The starting design is a 116-residue nanobody that sits against a patch of strands and loops on its target, aspartate 1-decarboxylase.

Target sequence: MILNMLKGKIHRATVTQADLNYMGSITIDKTLIDAAGILENEKVQIVDNNNGARLETYVIPGKRDSGIICLNGAAARLVQPGDEIIIIAYAQIIESEAKTYKPKVVFVNDDNTIKEITNYEFNE

Starting nanobody: QLQLVESGGGLVQAGGSMRLSCAASGTERLLLVGWHRQAPGKQRELVAKIISDRTKYDDSVKGRFTISRDNTKNTVYLQMNSLKVEDTAVYYCAAIFAPGLGERYWGQGTQVTVSS

The predicted pose of the binder on its target:
């Protein structure tokens, strides 16, 4: 059995820009996506904590340490600058390997700098 | 070339007020702007942020500090009221600019000293 497991997460980041005039995507500071194990063009789910919107799009890397989180194209109609979002990547993992798989969870400060990187809610 | 210049710092008595300014030298629009402070021997901490019309404050300054912006001057302000000795620090502004590359820039800092 192949399971869809949490691979990486950027938790409670702030949307910096919404750009209707660009191809549908999300531009994310490369430092954040590297920390979360998320690649260019990878599909991610976006959850907006301010309005409850859920959408899927693909990732474009932004400049390292810029703090940019910009939703482009049609996705820009679902969010506003200043919204708090969760960016989630899933992986398909064989059940036998899923039991030991550890995701990368990135917690950010209110200015989108990294606060903490964890694998689980607690360490042993 | 983009630069952030803080101004308005100085010496003030406890209970007093002071307004800091953070002016951008270019024409790029400011996206997320934060005021940080660093007291001697302490880590730099974010005290206030503004993006669009939304603001957020550290608990230590809520009700006393107000962040605002004037987009016509590409400038962000930090109004500090009811100042306490523990507010003494170097205050820095940092901003994320658009459009283009989406870069973060830091100002040089301005000293705020609150005397009892």
């Amino acid at each position: 059995m192949i399971l869809n497991m949490l691979k990486g997460k950027i938790h409670r980041a702030t949307v910096t820009q919404a750009d209707l005039n660009y191809m549908g995507s999300i531009t994310i500071d490369k430092t954040l996506i590297d920390a979360a194990g998320i690649l260019e063009n990878e599909k991610v789910q976006i959850v907006d904590n301010n309005n409850g919107a859920r959408l899927e799009t693909y990732v474009i890397p932004g400049k390292r340490d810029s703090g940019i989180i910009c939703l482009n194209g049609a996705a820009a109609r679902l969010v506003q600058p200043g919204d708090e979002i969760i960016i989630i990547a899933y992986a398909q993992i064989i059940e036998s390997e899923a039991k030991t798989y550890k995701p990368k969870v990135v917690f950010v400060n209110d200015d989108n700098t990294i606060k903490e990187i964890t694998n689980y809610e607690f360490n042993e | 070339q983009l630069q952030l210049v803080e101004s308005g710092g100085g010496l003030v008595q406890a209970g007093g007020s002071m307004r800091l300014s953070c002016a951008a030298s270019g024409t790029e629009r400011l996206l997320l702007v934060g005021w940080h402070r660093q007291a001697p021997g302490k880590q730099r901490e974010l005290v206030a942020k503004i993006i669009s019309d939304r603001t957020k404050y550290d608990d230590s300054v809520k009700g006393r500090f107000t962040i605002s912006r004037d987009n016509t001057k590409n400038t962000v302000y930090l109004q500090m009221n009811s100042l306490k000795v523990e507010d003494t620090a170097v205050y820095y502004c940092a901003a994320i600019f658009a459009p283009g590359l989406g870069e973060r820039y830091w100002g040089q800092g301005t000293q705020v000293t609150v005397s009892s």

Numbering is sequential along each chain and follows no antibody scheme. All structures and binding outcomes here are computed predictions, with no measurements behind them.

In CDR1, Leu31 rests on target Gln17, and Leu32 on target Thr14 and Asp111. In CDR2, Ile51 lies against target Thr14, Thr16, Pro81 and Gly82, Lys49 hydrogen-bonds to target Thr14 and Asp110, and Arg54 and Lys56 form salt bridges with target Asp83 and Asp110, respectively. In CDR3, Ile96 covers target Ser66 and Gly67, Glu103 pairs with target Lys63, and Arg104 pairs with target Asp111. Framework residues His36 and Leu46 also reach the target's Asp110–Asp111 loop. Each mutant is built on and compared with the template, the best design so far.

With I51H/G102Y, the nanobody ranks far lower than the starting design. Histidine puts a polar ring where Ile51 meets target Thr14, Thr16, Pro81 and Gly82, while tyrosine adds bulk where Gly102 skims target Lys63, Ser66 and Ile68. Either could crowd the interface, but the mutant cannot be placed reliably and the two effects are not separated.

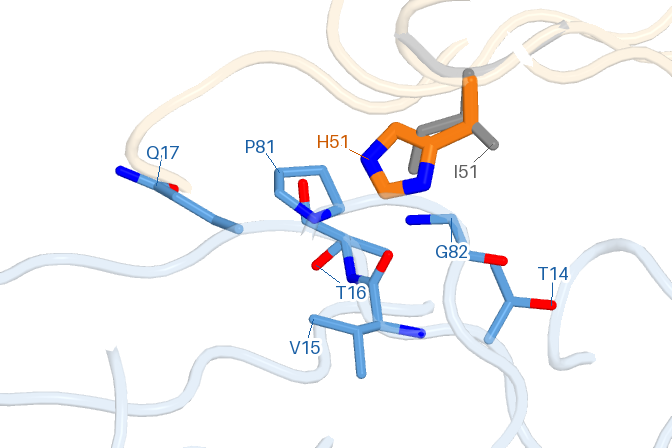
I51H, overlaid on the template's pose near target Thr14, Thr16, Pro81 and Gly82, with the old side chain gray, the new one orange and target residues blue. Throughout, dashed lines are the polar contacts of just the one model drawn; some don't hold up in repeat predictions, and the text doesn't count them.

With S52D/L101G, the modelled interface improves, and this mutant becomes the template. Residue 52 in CDR2 still only grazes target Pro81, and residue 101 in CDR3 trades a marginal contact with target Lys63 for one with Ile68. Binder Arg54 moves its hydrogen bond from the backbone of target Gly82 to that of Pro81, and binder Ile51 leaves target Thr14. Glycine may let CDR3 settle more easily, though neither mutation is tested alone.

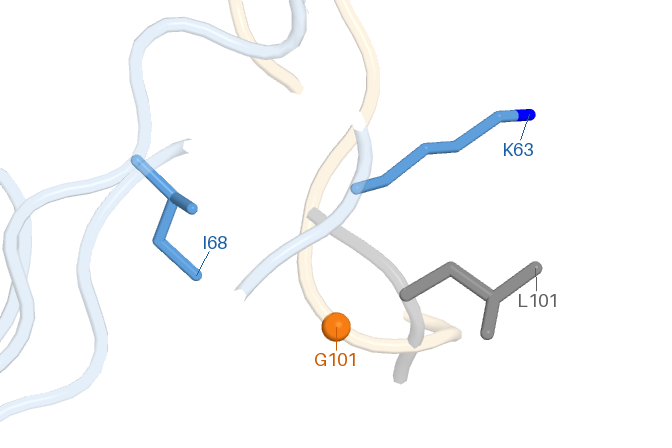
L101G beside target Lys63 and Ile68.

The L32D/R104Y mutant is expected to be a much weaker binder, and its position on the target is uncertain. Leu32 normally lies against target Thr14 and Asp111, so aspartate would bring like charges together. Tyrosine removes the charge with which Arg104 pairs to that same Asp111. Both changes plausibly suit this acidic loop poorly.

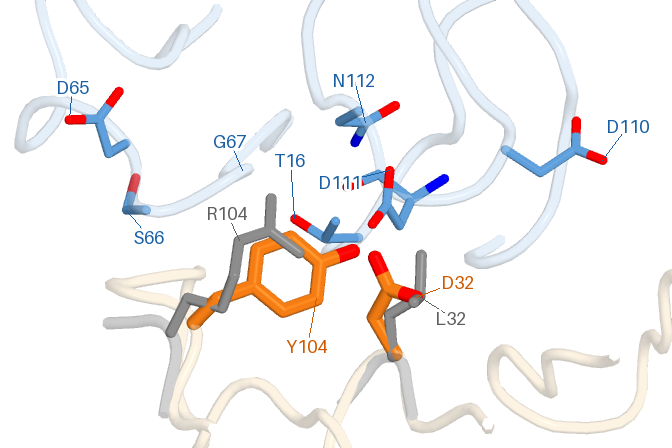
L32D/R104Y superimposed on the template's pose, with target Asp65, Ser66, Asp110 and Asp111.

I51V ranks higher and is carried forward. Valine, one carbon smaller, keeps the packing on target Pro81 and Gly82 but gives up Thr16. Binder Leu32 now reaches that threonine, and binder Lys49 gains a salt bridge with target Asp110. Trimming the side chain while keeping its β-branch seems to let neighbouring residues seat better.

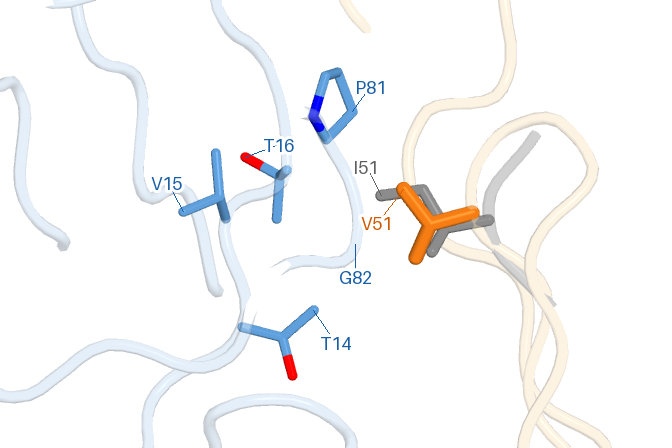
I51V among target Thr14, Thr16, Pro81 and Gly82.

V51L makes the modelled interface deteriorate sharply. The fit of Val51 on target Pro81 and Gly82 gives way to a complex with no dependable arrangement. Leucine is as large as the tolerated isoleucine and similarly hydrophobic, so shape is the likely cause: it branches one carbon farther from the backbone, where there may be no room.

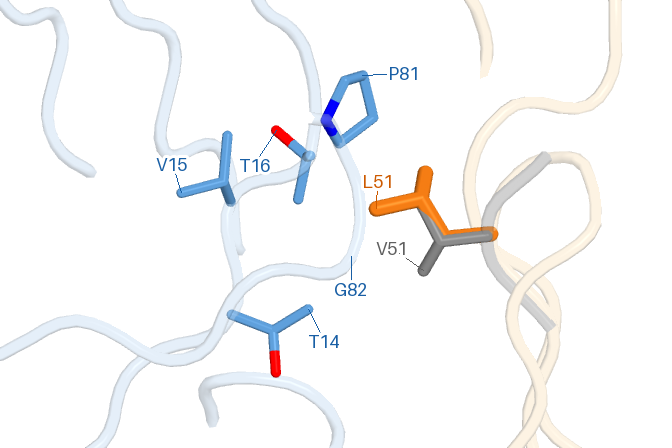
V51L laid over the template's pose, facing target Thr16, Pro81 and Gly82.

The V51D/E103N mutant ranks far below the template and has no trustworthy docking geometry. Aspartate would place a charge against target Pro81 and Gly82, where valine offers a nonpolar surface. Asparagine cannot keep the salt bridge from Glu103 to target Lys63. Either change could be costly, and their shares are unknown.

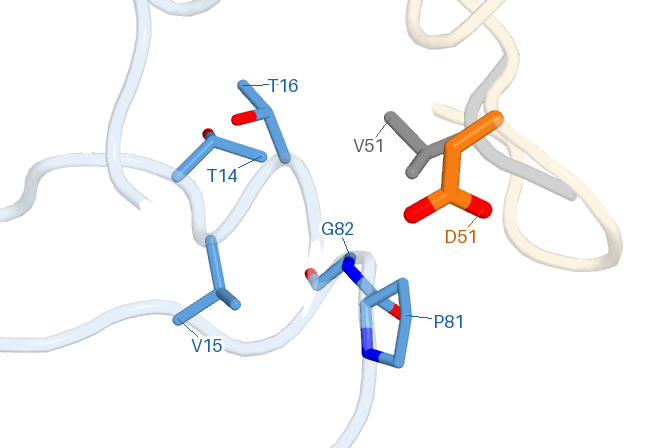
V51D overlaid on the template's pose near target Thr14, Pro81 and Gly82.

For R29Y/K49F, the prediction is much weaker binding. Phe49 still leans on target Asp110 but lacks lysine's salt bridge to it and the hydrogen bonds to its backbone and to target Thr14. In CDR1, Tyr29 loses arginine's faint contact with target Gln17. Binder Arg54 gains packing on target Gly82. An aromatic ring in the polar site of residue 49 is the likelier problem, although R29Y may contribute.

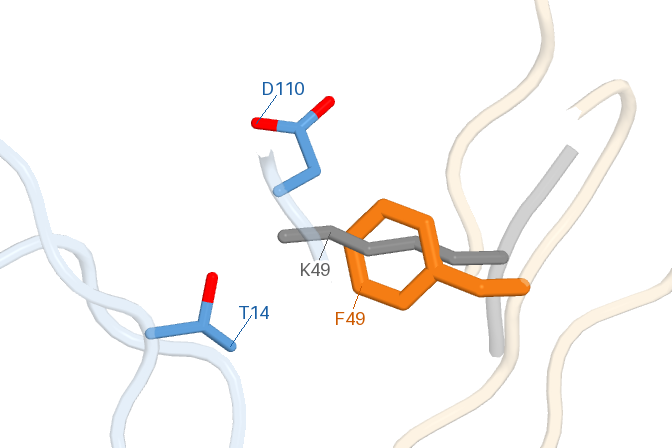
K49F next to target Thr14 and Asp110.

L31Q leaves the ranking about unchanged and is not kept. Glutamine preserves leucine's contact with target Gln17 and adds packing and a hydrogen bond to Thr16. Elsewhere, binder Asp52 settles against target Pro81, while binder Arg104 loses its salt bridge with target Asp111. This CDR1 position faces polar residues and appears to accept either kind of side chain.

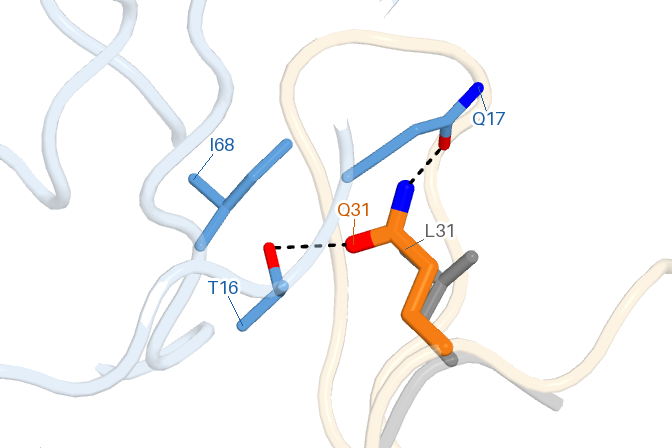
L31Q with target Thr16, Gln17 and Ile68.

The K49S mutant ranks roughly level with the template, which retains lysine. Serine scarcely reaches target Asp110 and makes none of lysine's polar bonds. Binder Lys56, however, gives up its own salt bridge with Asp110 and hydrogen-bonds to target Thr14, while contacts also shift at binder Arg54 and Ile96. This rearrangement may compensate. It also suggests that any harm from Phe49 involves its bulk or hydrophobicity, beyond the missing bonds.

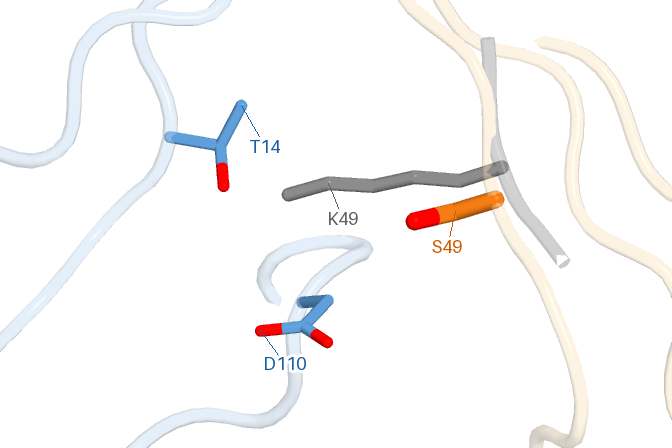
K49S beside target Thr14 and Asp110.

R104N is expected to weaken binding greatly, and it leaves the nanobody without a well-defined placement. In the template, Arg104 lies along target Ser66, hydrogen-bonds to the backbones of target Asp65 and Asp111, and forms a salt bridge with the latter. Asparagine can also donate hydrogen bonds, but it is neutral and probably too short to span these two target loops.

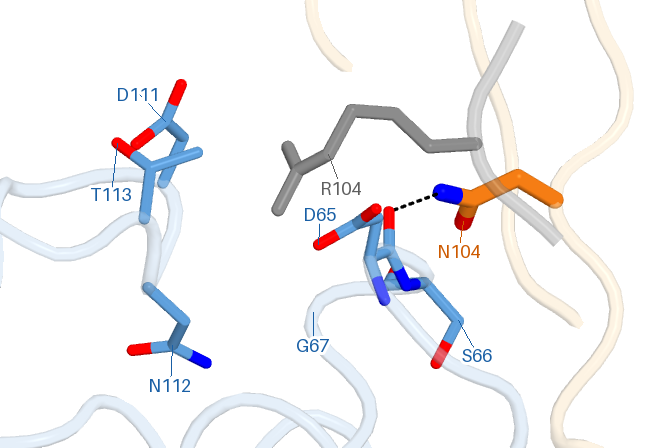
R104N near target Asp65, Ser66 and Asp111.

With V51R/I96Y, the modelled interface deteriorates severely, and no reliable contacts can be assigned. Both mutations enlarge aliphatic residues that lie close to the target's main chain: Val51 on target Pro81 and Gly82, and Ile96 on target Ser66 and Gly67. Crowding is plausible at either site.

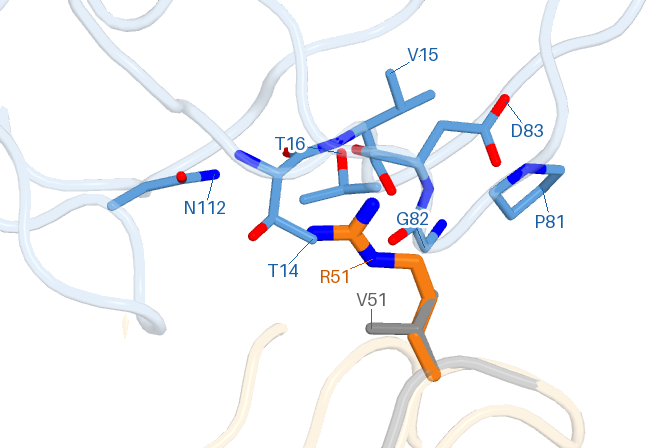
V51R superimposed on the template's pose, with target Thr16, Pro81, Gly82 and Asp83.

G102A ranks lower than the template. Where glycine only brushes target Lys63, Ser66 and Ile68, alanine rests its methyl group on Ile68, and binder Arg54 gains contact with target Gly82. These added contacts do not explain the decline. CDR3 may need a backbone conformation that glycine adopts more easily.

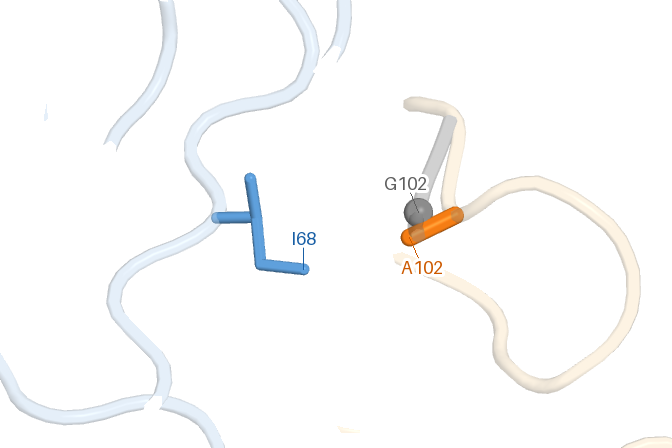
G102A alongside target Ile68.

The R104F mutant falls far down the ranking, with no convincing bound arrangement. Phenylalanine offers a large surface, but its ring cannot reproduce arginine's hydrogen bonds to the backbones of target Asp65 and Asp111, or its charge. Together with R104N, this suggests that neither bulk nor polarity alone is enough here.

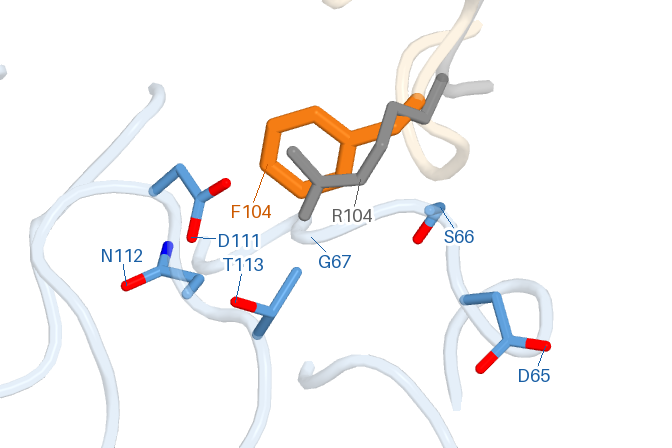
R104F laid over the template's pose near target Asp65, Ser66 and Asp111.

I96F/R104M is expected to be a far weaker binder, and its orientation is unresolved. Methionine keeps much of arginine's length and flexibility but lacks the guanidinium group that engages target Asp65 and Asp111. Phenylalanine adds bulk over target Ser66 and Gly67. Since losing Arg104 is so damaging in the single mutants, this pair says little about position 96.

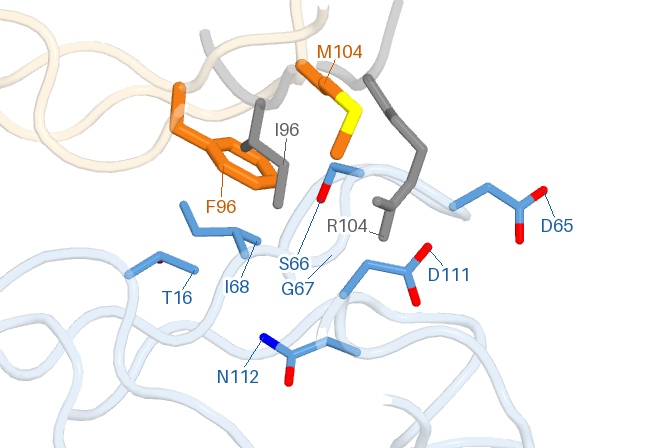
I96F/R104M with target Ser66, Gly67, Ile68 and Asp111.

The L30M/D52S mutant ranks higher and becomes the template. Residue 30 in CDR1 has no stable contact with the target before or after, and residue 52, serine once more, remains at the edge of target Pro81. Elsewhere, binder Leu31 gains packing on target Thr16, and binder Ile96 on target Ile68. The hydrogen bond from Arg54 to target Pro81 and the salt bridge from Arg104 to target Asp111 are lost. The benefit appears indirect and cannot be assigned to either mutation.

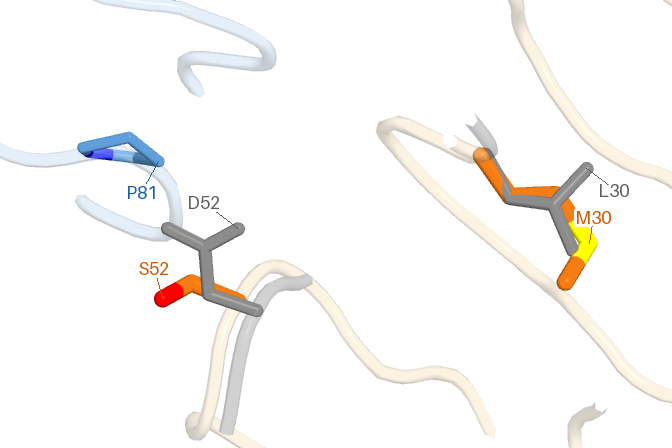
L30M/D52S, shown with target Pro81.

With G102S, the modelled interface deteriorates markedly. Serine stays in glancing contact with target Lys63 and Ser66 but no longer brushes Ile68, and binder Ile96 also loses its hold on that residue. The hydroxyl finds no hydrogen-bond partner on the target. As with alanine, even a small side chain may disturb CDR3.

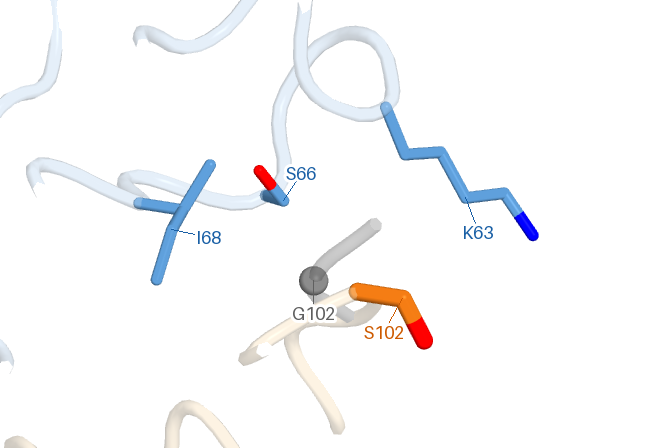
G102S near target Lys63, Ser66 and Ile68.

G102Y, as a single mutation, ranks far lower. Unlike glycine, Tyr102 packs against target Ile68 and makes a backbone hydrogen bond to Ser66. However, binder Gly101 loses its main-chain hydrogen bond with target Lys63, and binder Ile96 and Leu31 part from target Ile68 and Thr16, respectively. The ring seems to gain its contacts by unseating other residues, and it could by itself account for the poor ranking of I51H/G102Y.

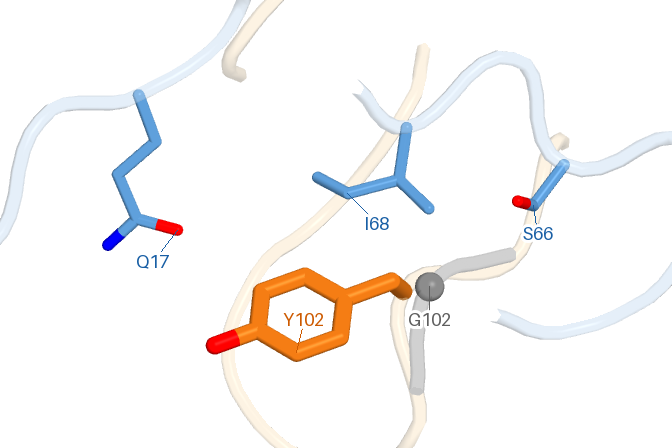
G102Y with target Gln17, Ser66 and Ile68.

For G100Q/R104S, predicted binding is much weaker, and no credible complex emerges. Serine is probably too short to replace Arg104 against target Ser66 and the backbone of Asp111. Glutamine may restrict CDR3 at Gly100, which only skirts target Lys63, but the arginine's removal could suffice to explain the result.

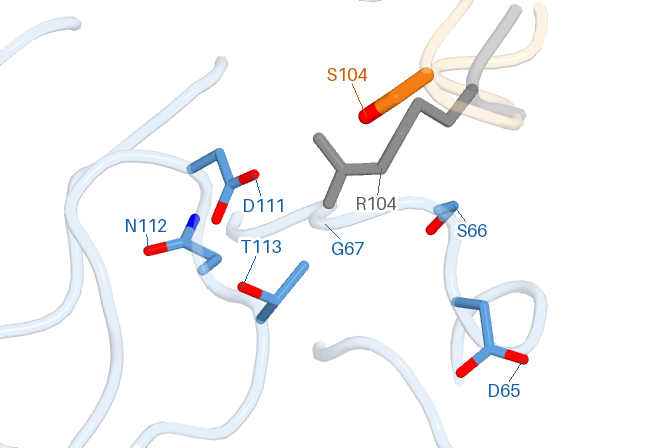
R104S beside target Ser66, Gly67 and Asp111.

The best design overall is L30M/I51V/L101G, which ranks far higher than the starting nanobody and has a confidently predicted interface.

Final sequence: QLQLVESGGGLVQAGGSMRLSCAASGTERMLLVGWHRQAPGKQRELVAKIVSDRTKYDDSVKGRFTISRDNTKNTVYLQMNSLKVEDTAVYYCAAIFAPGGGERYWGQGTQVTVSS

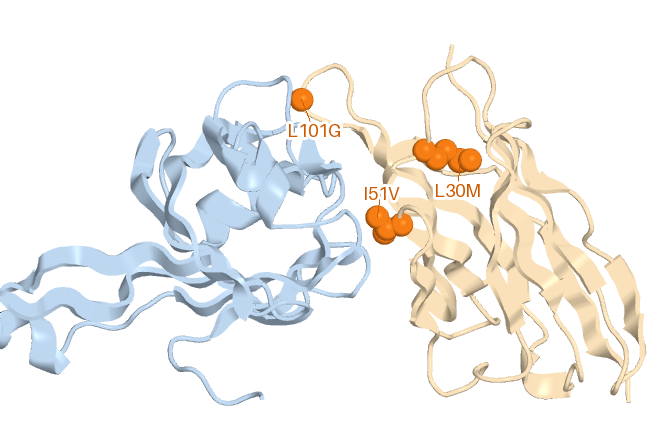
The whole final complex, with the target pale blue, the binder pale orange and the side chains that differ from the start as orange spheres.

The predictions favor a binder that meets this target's acidic residues with basic side chains and covers the nearby surface with compact aliphatic ones. The clearest preferences are for a small β-branched valine at binder position 51, against target Pro81 and Gly82; glycine at 102, beside target Ile68; and arginine at 104, reaching target Ser66 and the backbone of Asp111. The arginine's salt bridge appears dispensable, so its reach and hydrogen bonding may matter more.

Around these positions, the favored design sets Leu32 on target Thr14, Thr16 and Asp111, and Ile96 on target Ser66 through Ile68. Lys49 and Lys56 pair with target Asp110, Arg54 with target Asp83, and Glu103 with target Lys63, whose backbone also bonds to binder Gly101. Most of these are not tested singly, though position 49 tolerates serine, just as position 31 tolerates glutamine. The predictions argue against leucine at 51, adding a side chain at 102 and replacing Arg104. Less certainly, because the evidence comes from paired mutations, they also disfavor charge or a ring at 51, an acid at 32 and an aromatic residue at 49.